The target was a DUF4279 domain-containing protein from Bacillota.

Target sequence: MSATRVKVKLTIEGEDLDPNIVTEKIGLTPNITHKRGEKLKNNRTRRHGSWGIIQEFEESYDISIQLNKLLGLITNKEDKLLYIKEMYSCTIIVSVIIEIENKEVPGIVIEEGFSSLVSKIGADIDIDIYIMS

Starting binder: MAHSRFRLRFEPLGDTYRVIREVRSGDGVVSSRVFEVDARSTITFVLLLSADGADLDFAVRRN

Backbone model:
Amino acid sequence: MSATRVKVKLTIEGEDLDPNIVTEKIGLTPNITHKRGEKLKNNRTRRHGSWGIIQEFEESYDISIQLNKLLGLITNKEDKLLYIKEMYSCTIIVSVIIEIENKEVPGIVIEEGFSSLVSKIGADIDIDIYIMS
Amino acid sequence: MAHSRFRLRFEPLGDTYRVIREVRSGDGVVSSRVFEVDARSTITFVLLLSADGADLDFAVRRN
Repeated sequence: MSATRVKVKLTIEGEDLDPNIVTEKIGLTPNITHKRGEKLKNNRTRRHGSWGIIQEFEESYDISIQLNKLLGLITNKEDKLLYIKEMYSCTIIVSVIIEIENKEVPGIVIEEGFSSLVSKIGADIDIDIYIMS
Repeated sequence: MAHSRFRLRFEPLGDTYRVIREVRSGDGVVSSRVFEVDARSTITFVLLLSADGADLDFAVRRN
């Protein structure tokens, strides 16, 4: 029987962003990177460079668990993240993907520490909800 | 399978945040609402399920 699960990712995207610069400046290893012009399916190409950390799906009943894991990775890097955003005109997005099973709705909880982080670095939070069963 | 998408923006406003909640479809914003919350608050949303998707409703919690 499947259970409600949550995936969280941090993505930095910019038209001409070199993801290697982000890795060097931030000191964190990404698990997804793309360069502008990379080929996609159906003859599409990527229009932006991107750098990202993806925390794959795990069972969860409160997204704050996943947000706190992400916060732990990027705490004390706020100034560097803001520098990258401003220097390279990037967008920073925290994406929360929720797959709901058996109508078991997770807590959608954003604690002070995370709110402070996203406000400081000018990041948005996307919440993507799929009702599976 | 129903799919719903929201975006939250946090704009500092002194001792508070202006939280902008957008309901999104494709590349567009369908609607938005603005909340002002104490900067030290834990912010909780209530997720309401329906046959057509989900609605994300704001609920403020004090620290």

All structures and binding outcomes described here were predicted by computation, and none was measured in an experiment.

The first variant made Y17G/A39T/G53V in the starting binder, which served as the parent sequence until a variant bettered it. Binder Y17 had rested against target S115 and S119 and hydrogen-bonded to the S116 backbone, while A39 and G53 only grazed the target. The prediction was a far poorer binder. T39 gained a backbone hydrogen bond to target S116, but G17 made no lasting contact, suggesting that the tyrosine ring was missed.

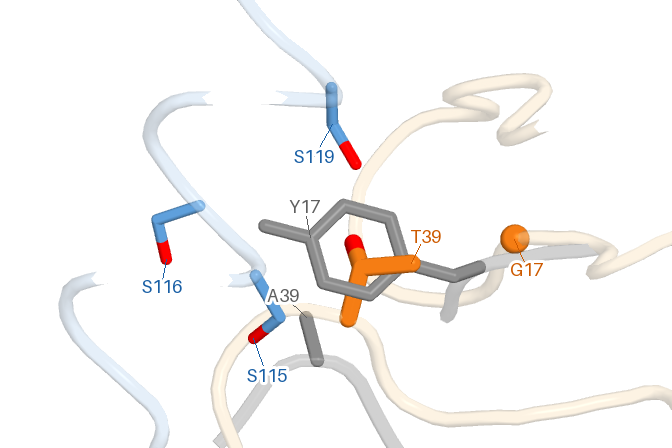
Y17G and A39T are shown with target S115, S116 and S119, with old side chains in gray, new ones in orange and target residues in blue. These views use one predicted model apiece and draw its polar contacts as dashes; the text goes by what most predictions agree on, which may be fewer bonds.

A39N/G53A changed two binder residues that had brushed target E112 and I131, respectively. With these mutations, the binder was expected to bind less avidly. Both new residues stayed marginal, so the cost may have been indirect: binder Y17 lost its hydrogen bond, and binder F10 lost contact with target I110.

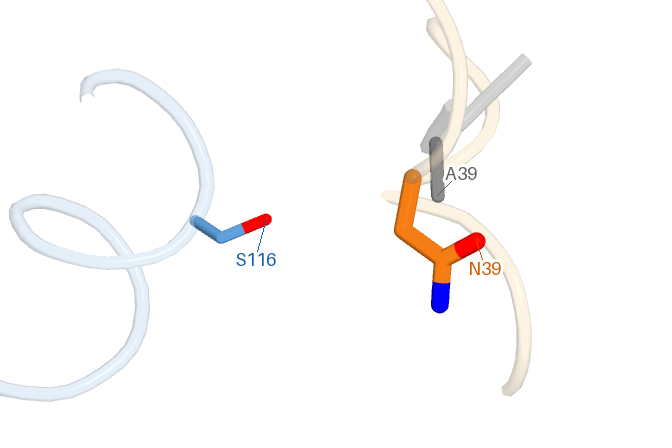
A39N is shown with target S116.

In L8Q/S41D/L56A, the binder's leucines had lain against target I127 and I108, respectively, with L8 also pairing its backbone with target I125. S41 had skimmed target I110, E111 and E112. Predicted recognition was far poorer than in the parent sequence. The binder could not be placed reliably, so new contacts were unknown. Lost hydrophobic packing and a new acid near two glutamates were both plausible causes.

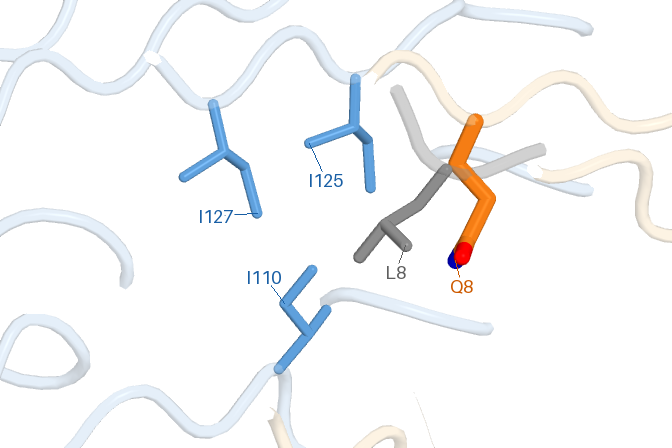
L8Q is shown with target I110, I125 and I127.

R9P/R40W replaced two binder arginines, the first salt-bridged to target D124 and the second resting on target E112. This was modelled as a much weaker binder. Both replacements made only glancing contact, and binder R7 lost its salt bridges to target D124 and D126. Proline lacks a backbone NH and may have distorted the binder's first strand.

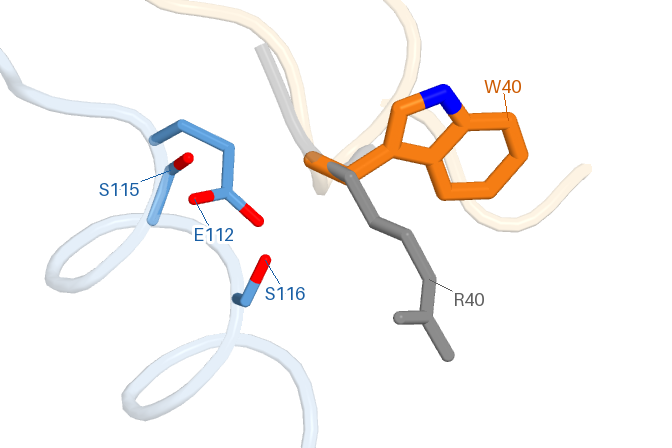
R40W is shown with target E112, S115 and S116, the old binder overlaid on the new pose.

Before F10I/A39V/L47H, binder F10 had nestled among target I110, S115, V118, S119 and I125, A39 had been peripheral, and L47 had touched target V105 and I129. With these mutations, the binder was predicted to hold the target far less tightly. V39 reached target S115 and S119, but I10 kept only target I125 and H47 only target V105. The binder shifted and its first strand changed backbone partners, perhaps because the phenylalanine had helped fix the alignment.

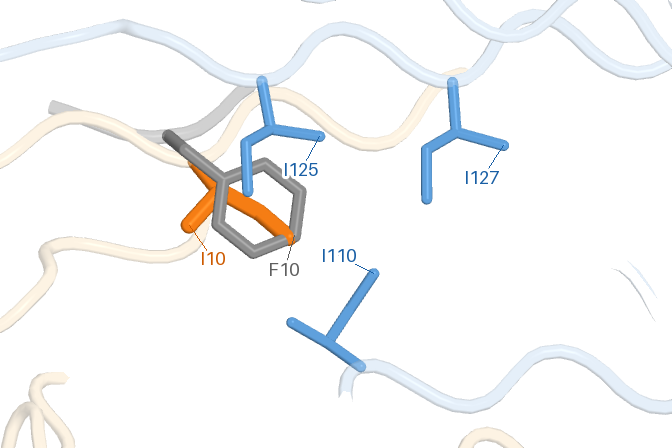
F10I is shown with target I110, I125 and I127, the old binder overlaid on the new pose.

A2F/F6Y altered two binder residues that paired through their backbones with target I131 and I127 and leaned on I131 and I129, respectively. Computed recognition was about equal to that of the parent sequence, which was kept. Both new residues preserved those contacts, suggesting room for larger side chains at these positions.

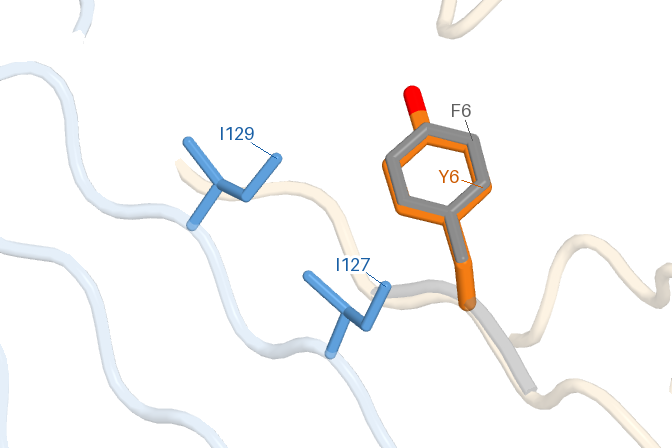
F6Y is shown with target I127 and I129.

P12S/Y17N/T42K replaced binder P12, which grazed target S119, Y17, which covered the target's helical serines, and T42, which touched target E111. The result was predicted to be a poorer binder. S12 made no stable contact, N17 hydrogen-bonded to target S119, and K42 lay against target E112. A small polar side chain probably could not replace the ring's broad contact.

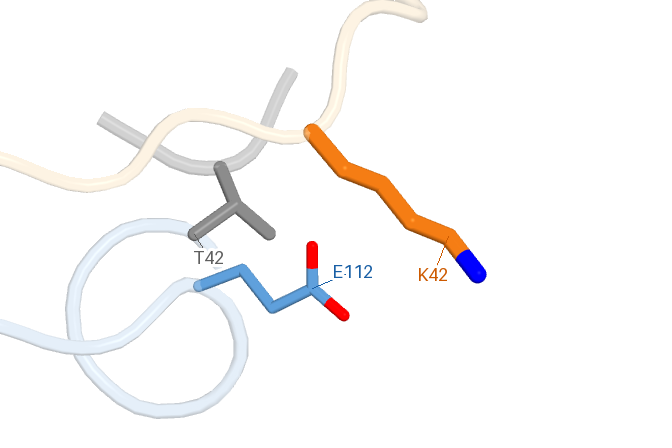
T42K is shown with target E112, the old binder overlaid on the new pose.

In R7H/L8F/A54S, binder R7 had bridged target D124 and D126, L8 had engaged target I125 and I127, and A54 had skimmed target I129 and I131. With these changes, much less avid binding was expected. S54 stayed marginal, H7 hydrogen-bonded to target D126 without either salt bridge, and F8 touched target I127 but lost the backbone pairing with I125. Lost charge and added bulk may both have loosened the strand.

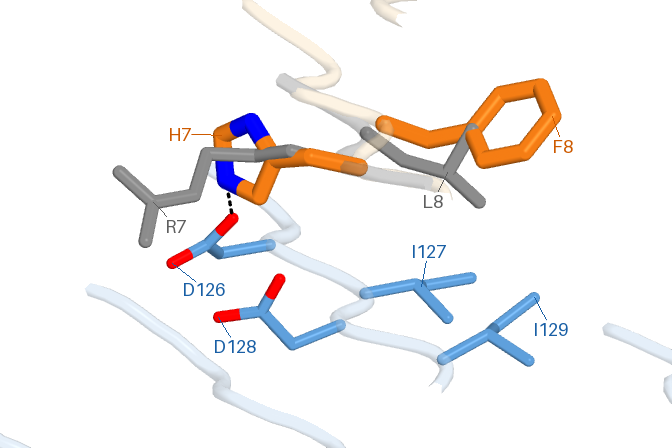
R7H and L8F are shown with target D126, I127, D128 and I129, the old binder overlaid on the new pose.

Next came A2I/T44I/L47P. Binder A2 had paired with target I131, T44 had brushed target I108 and V109, and L47 had touched target V105 and I129. Predicted recognition improved, and this variant became the parent sequence. I2 kept the alanine's contacts, I44 settled against target V109, and P47 added target P106 and I108 to the leucine's partners. Broader hydrophobic contact probably helped, although no single mutation could be credited.

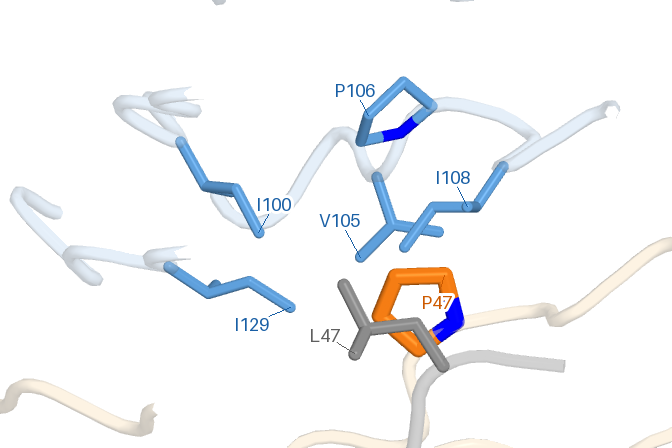
L47P is shown with target I100, V105, P106, I108 and I129.

H3F/R5P/S41M was made in this new parent sequence, where binder H3 hydrogen-bonded to target Y130, R5 formed a salt bridge with target D128, and S41 was peripheral. The model indicated a far poorer binder. F3 and P5 hardly reached the target, M41 made a backbone hydrogen bond to target S115, and the binder shifted to a different strand pairing. As at position 9, proline may have cost both charge and strand geometry.

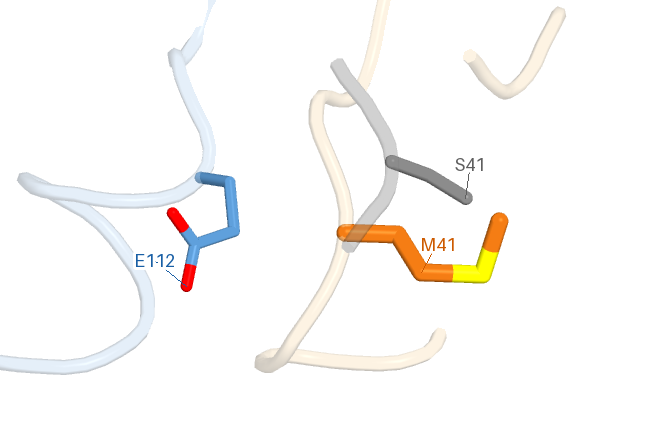
S41M is shown with target E112.

R7N/T42Y changed the binder arginine bridging target D124 and D126 and the threonine against target E111. With this pair, the binder was predicted to bind far less avidly. Y42 still touched E111, and N7 hydrogen-bonded to both aspartates. Neutral hydrogen bonds were apparently a poor substitute for salt bridges, though the tyrosine could also have contributed.

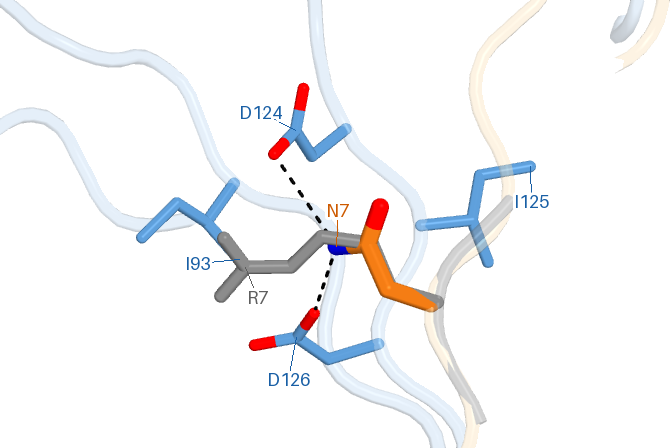
R7N is shown with target I93, D124, I125 and D126.

Before Y17D/R40N/N63V, binder Y17 had covered target S115 and S119, while R40 had rested on target E112 and N63 had grazed it. Modelled recognition was poorer than in the parent sequence. D17 and N40 hydrogen-bonded to target S119 and S116, respectively, and V63 had no lasting partner. The new hydrogen bonds seemed not to repay the packing lost along the helix.

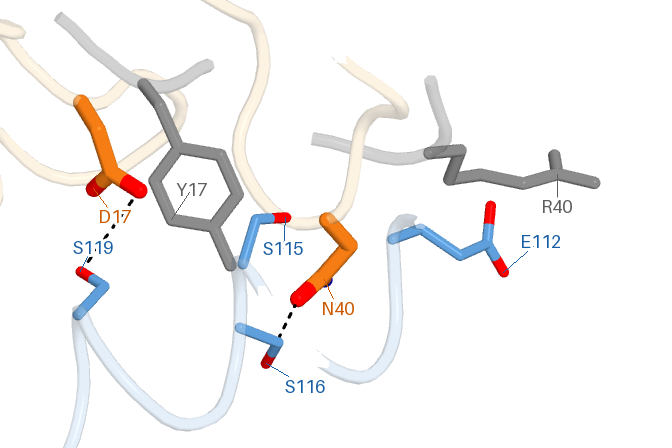
Y17D and R40N are shown with target E112, S115, S116 and S119.

R5Q/I43S/L49V replaced binder R5, salt-bridged to target D128, I43, backbone-paired with target I110, and L49, set among target I100, K103, V105 and I131. A much poorer binder was predicted. The binder moved, Q5 made only slight contact, and S43 and V49 disengaged. Its fourth strand, which carried the latter two, appeared to have lost its grip.

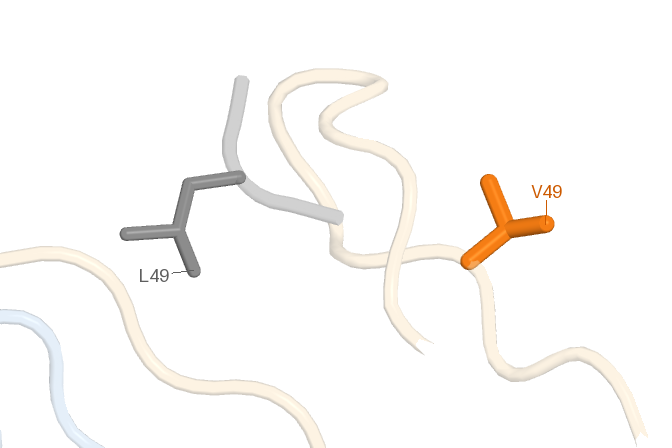
L49V is shown with the old binder overlaid on the new pose and no target residue near enough to draw.

In Y17N/L49V/A54S, binder Y17 had lain on target S115 and S119, L49 on the patch around target V105, and A54 on target I129. With these mutations, the binder was expected to bind less tightly. N17 hydrogen-bonded to target S119, while V49 and S54 made no consistent contact. Valine had now disengaged twice at position 49, suggesting that it was too short.

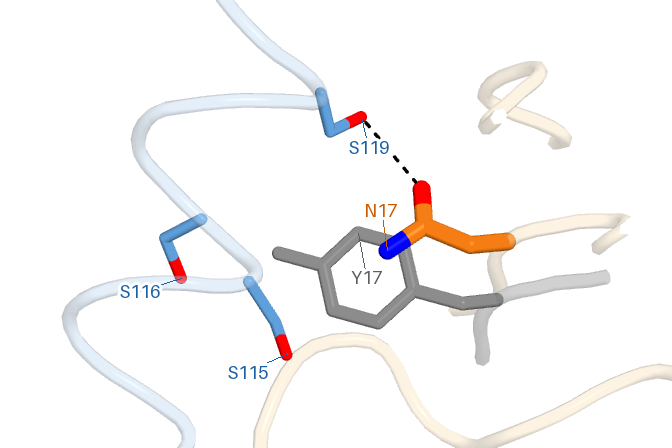
Y17N is shown with target S115, S116 and S119.

R5M/R7K exchanged binder R5, which bridged to target D128, and R7, which bridged to target D124 and D126. Computed recognition fell far below that of the parent sequence. M5 lay against target Y130, and K7 paired with target D128 instead of the arginine's partners. Keeping a positive charge at position 7 apparently was not enough, at least with R5 gone.

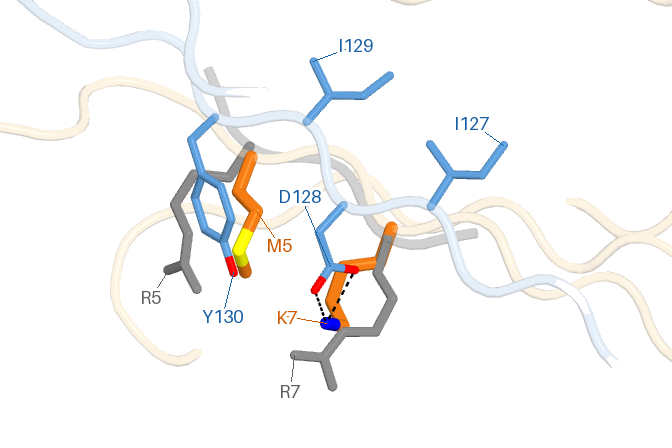
R7K and R5M are shown with target I127, D128, I129 and Y130, the old binder overlaid on the new pose.

H3Y/F6K/R40Q altered binder residues whose side chains had met target Y130, I129 and E112, respectively. This was predicted to be a far weaker binder. Y3 touched Y130 without the hydrogen bond, Q40 only brushed E112, and K6 kept its backbone pairing but left I129. Since tyrosine had been tolerated at position 6, placing a charge beside the target's isoleucines was a likely cost.

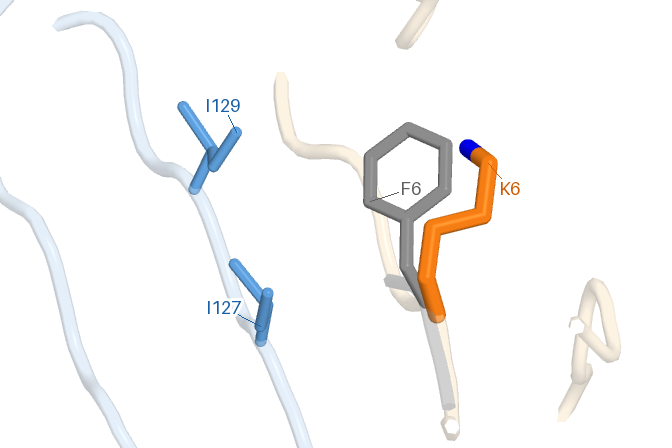
F6K is shown with target I127 and I129.

Before R9Y/L56E, binder R9 had formed a salt bridge with target D124, and L56 had lightly touched target I108 and I129. With both replaced, the binder was modelled as binding much less avidly. Y9 rested on D124 without the charge pairing, and E56 grazed I129. Removing a positive charge and adding a negative one probably suited this acidic and hydrophobic surface poorly.

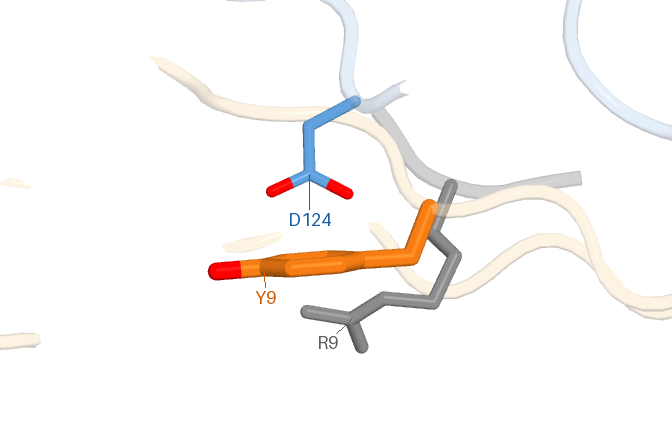
R9Y is shown with target D124.

R7N/R9E/N63K changed both binder arginines that bridged target D124, with R7 also reaching D126, and an asparagine that skimmed target E112. Predicted recognition was far poorer than in the parent sequence. N7 and E9 made only faint contact, and K63 had no stable partner. Beyond the lost salt bridges, E9 probably repelled target D124.

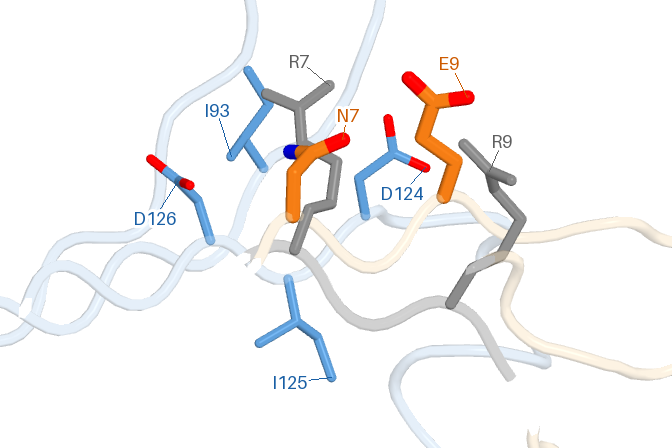
R7N and R9E are shown with target I93, D124, I125 and D126.

P12R/V60S replaced binder P12, which brushed target S119, and V60, which had no lasting contact with the target. This was predicted to be a better binder, and it became the parent sequence. R12 still only brushed S119 and S60 stayed unengaged, so contacts at these positions did not explain the gain.

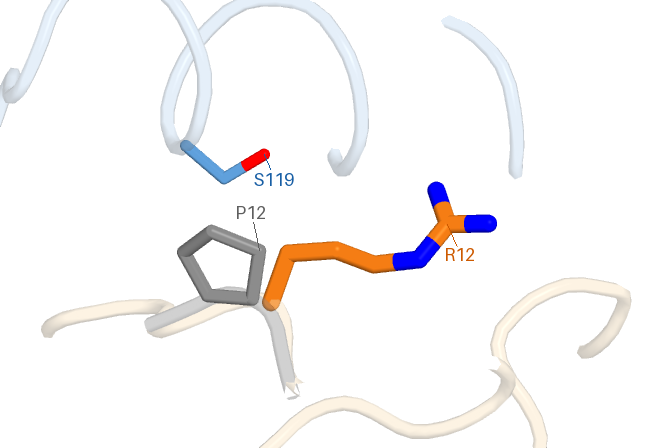
P12R is shown with target S119.

The best design overall carried A2I/P12R/T44I/L47P/V60S and was predicted to bind far better than the starting binder, with a confidently modelled interface.

Final sequence: MIHSRFRLRFERLGDTYRVIREVRSGDGVVSSRVFEVDARSTIIFVPLLSADGADLDFASRRN

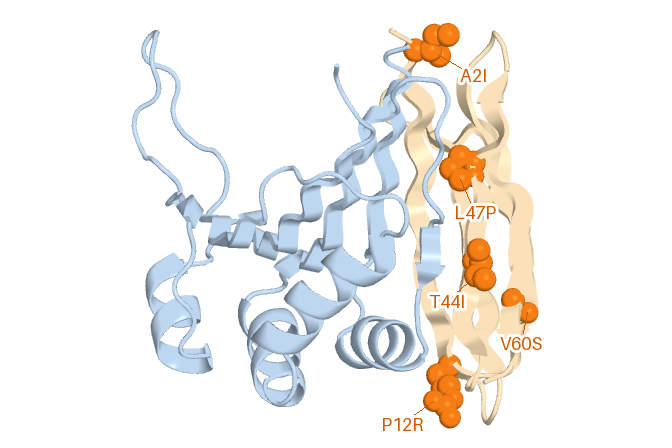
The whole final complex is shown with the target in pale blue, the binder in pale orange and side chains that differ from the start as orange spheres.

Taken together, the predictions favored a binder that paired two strands with the target: binder positions 2, 4, 6 and 8 along target I131, I129, I127 and I125, and positions 43 and 45 along target I110 and I108. Because mutations always came in groups, the side-chain preferences remained inferences. The first strand seemed to need alternating chemistry, with arginines at 5, 7 and 9 near target D128, D126 and D124, and an aromatic residue at 6, leucine at 8 and phenylalanine at 10 against the target's isoleucines.

Elsewhere, the predictions favored tyrosine at binder position 17 over target S115 and S119, and nonpolar residues at 44, 47 and 49, with leucine's reach at 49. They disfavored variants that removed the first strand's arginines, shrank Y17, or put polar or charged side chains into the hydrophobic contacts. Proline depended on its setting: it was part of a predicted improvement at binder position 47, but looked best avoided at 5 and 9.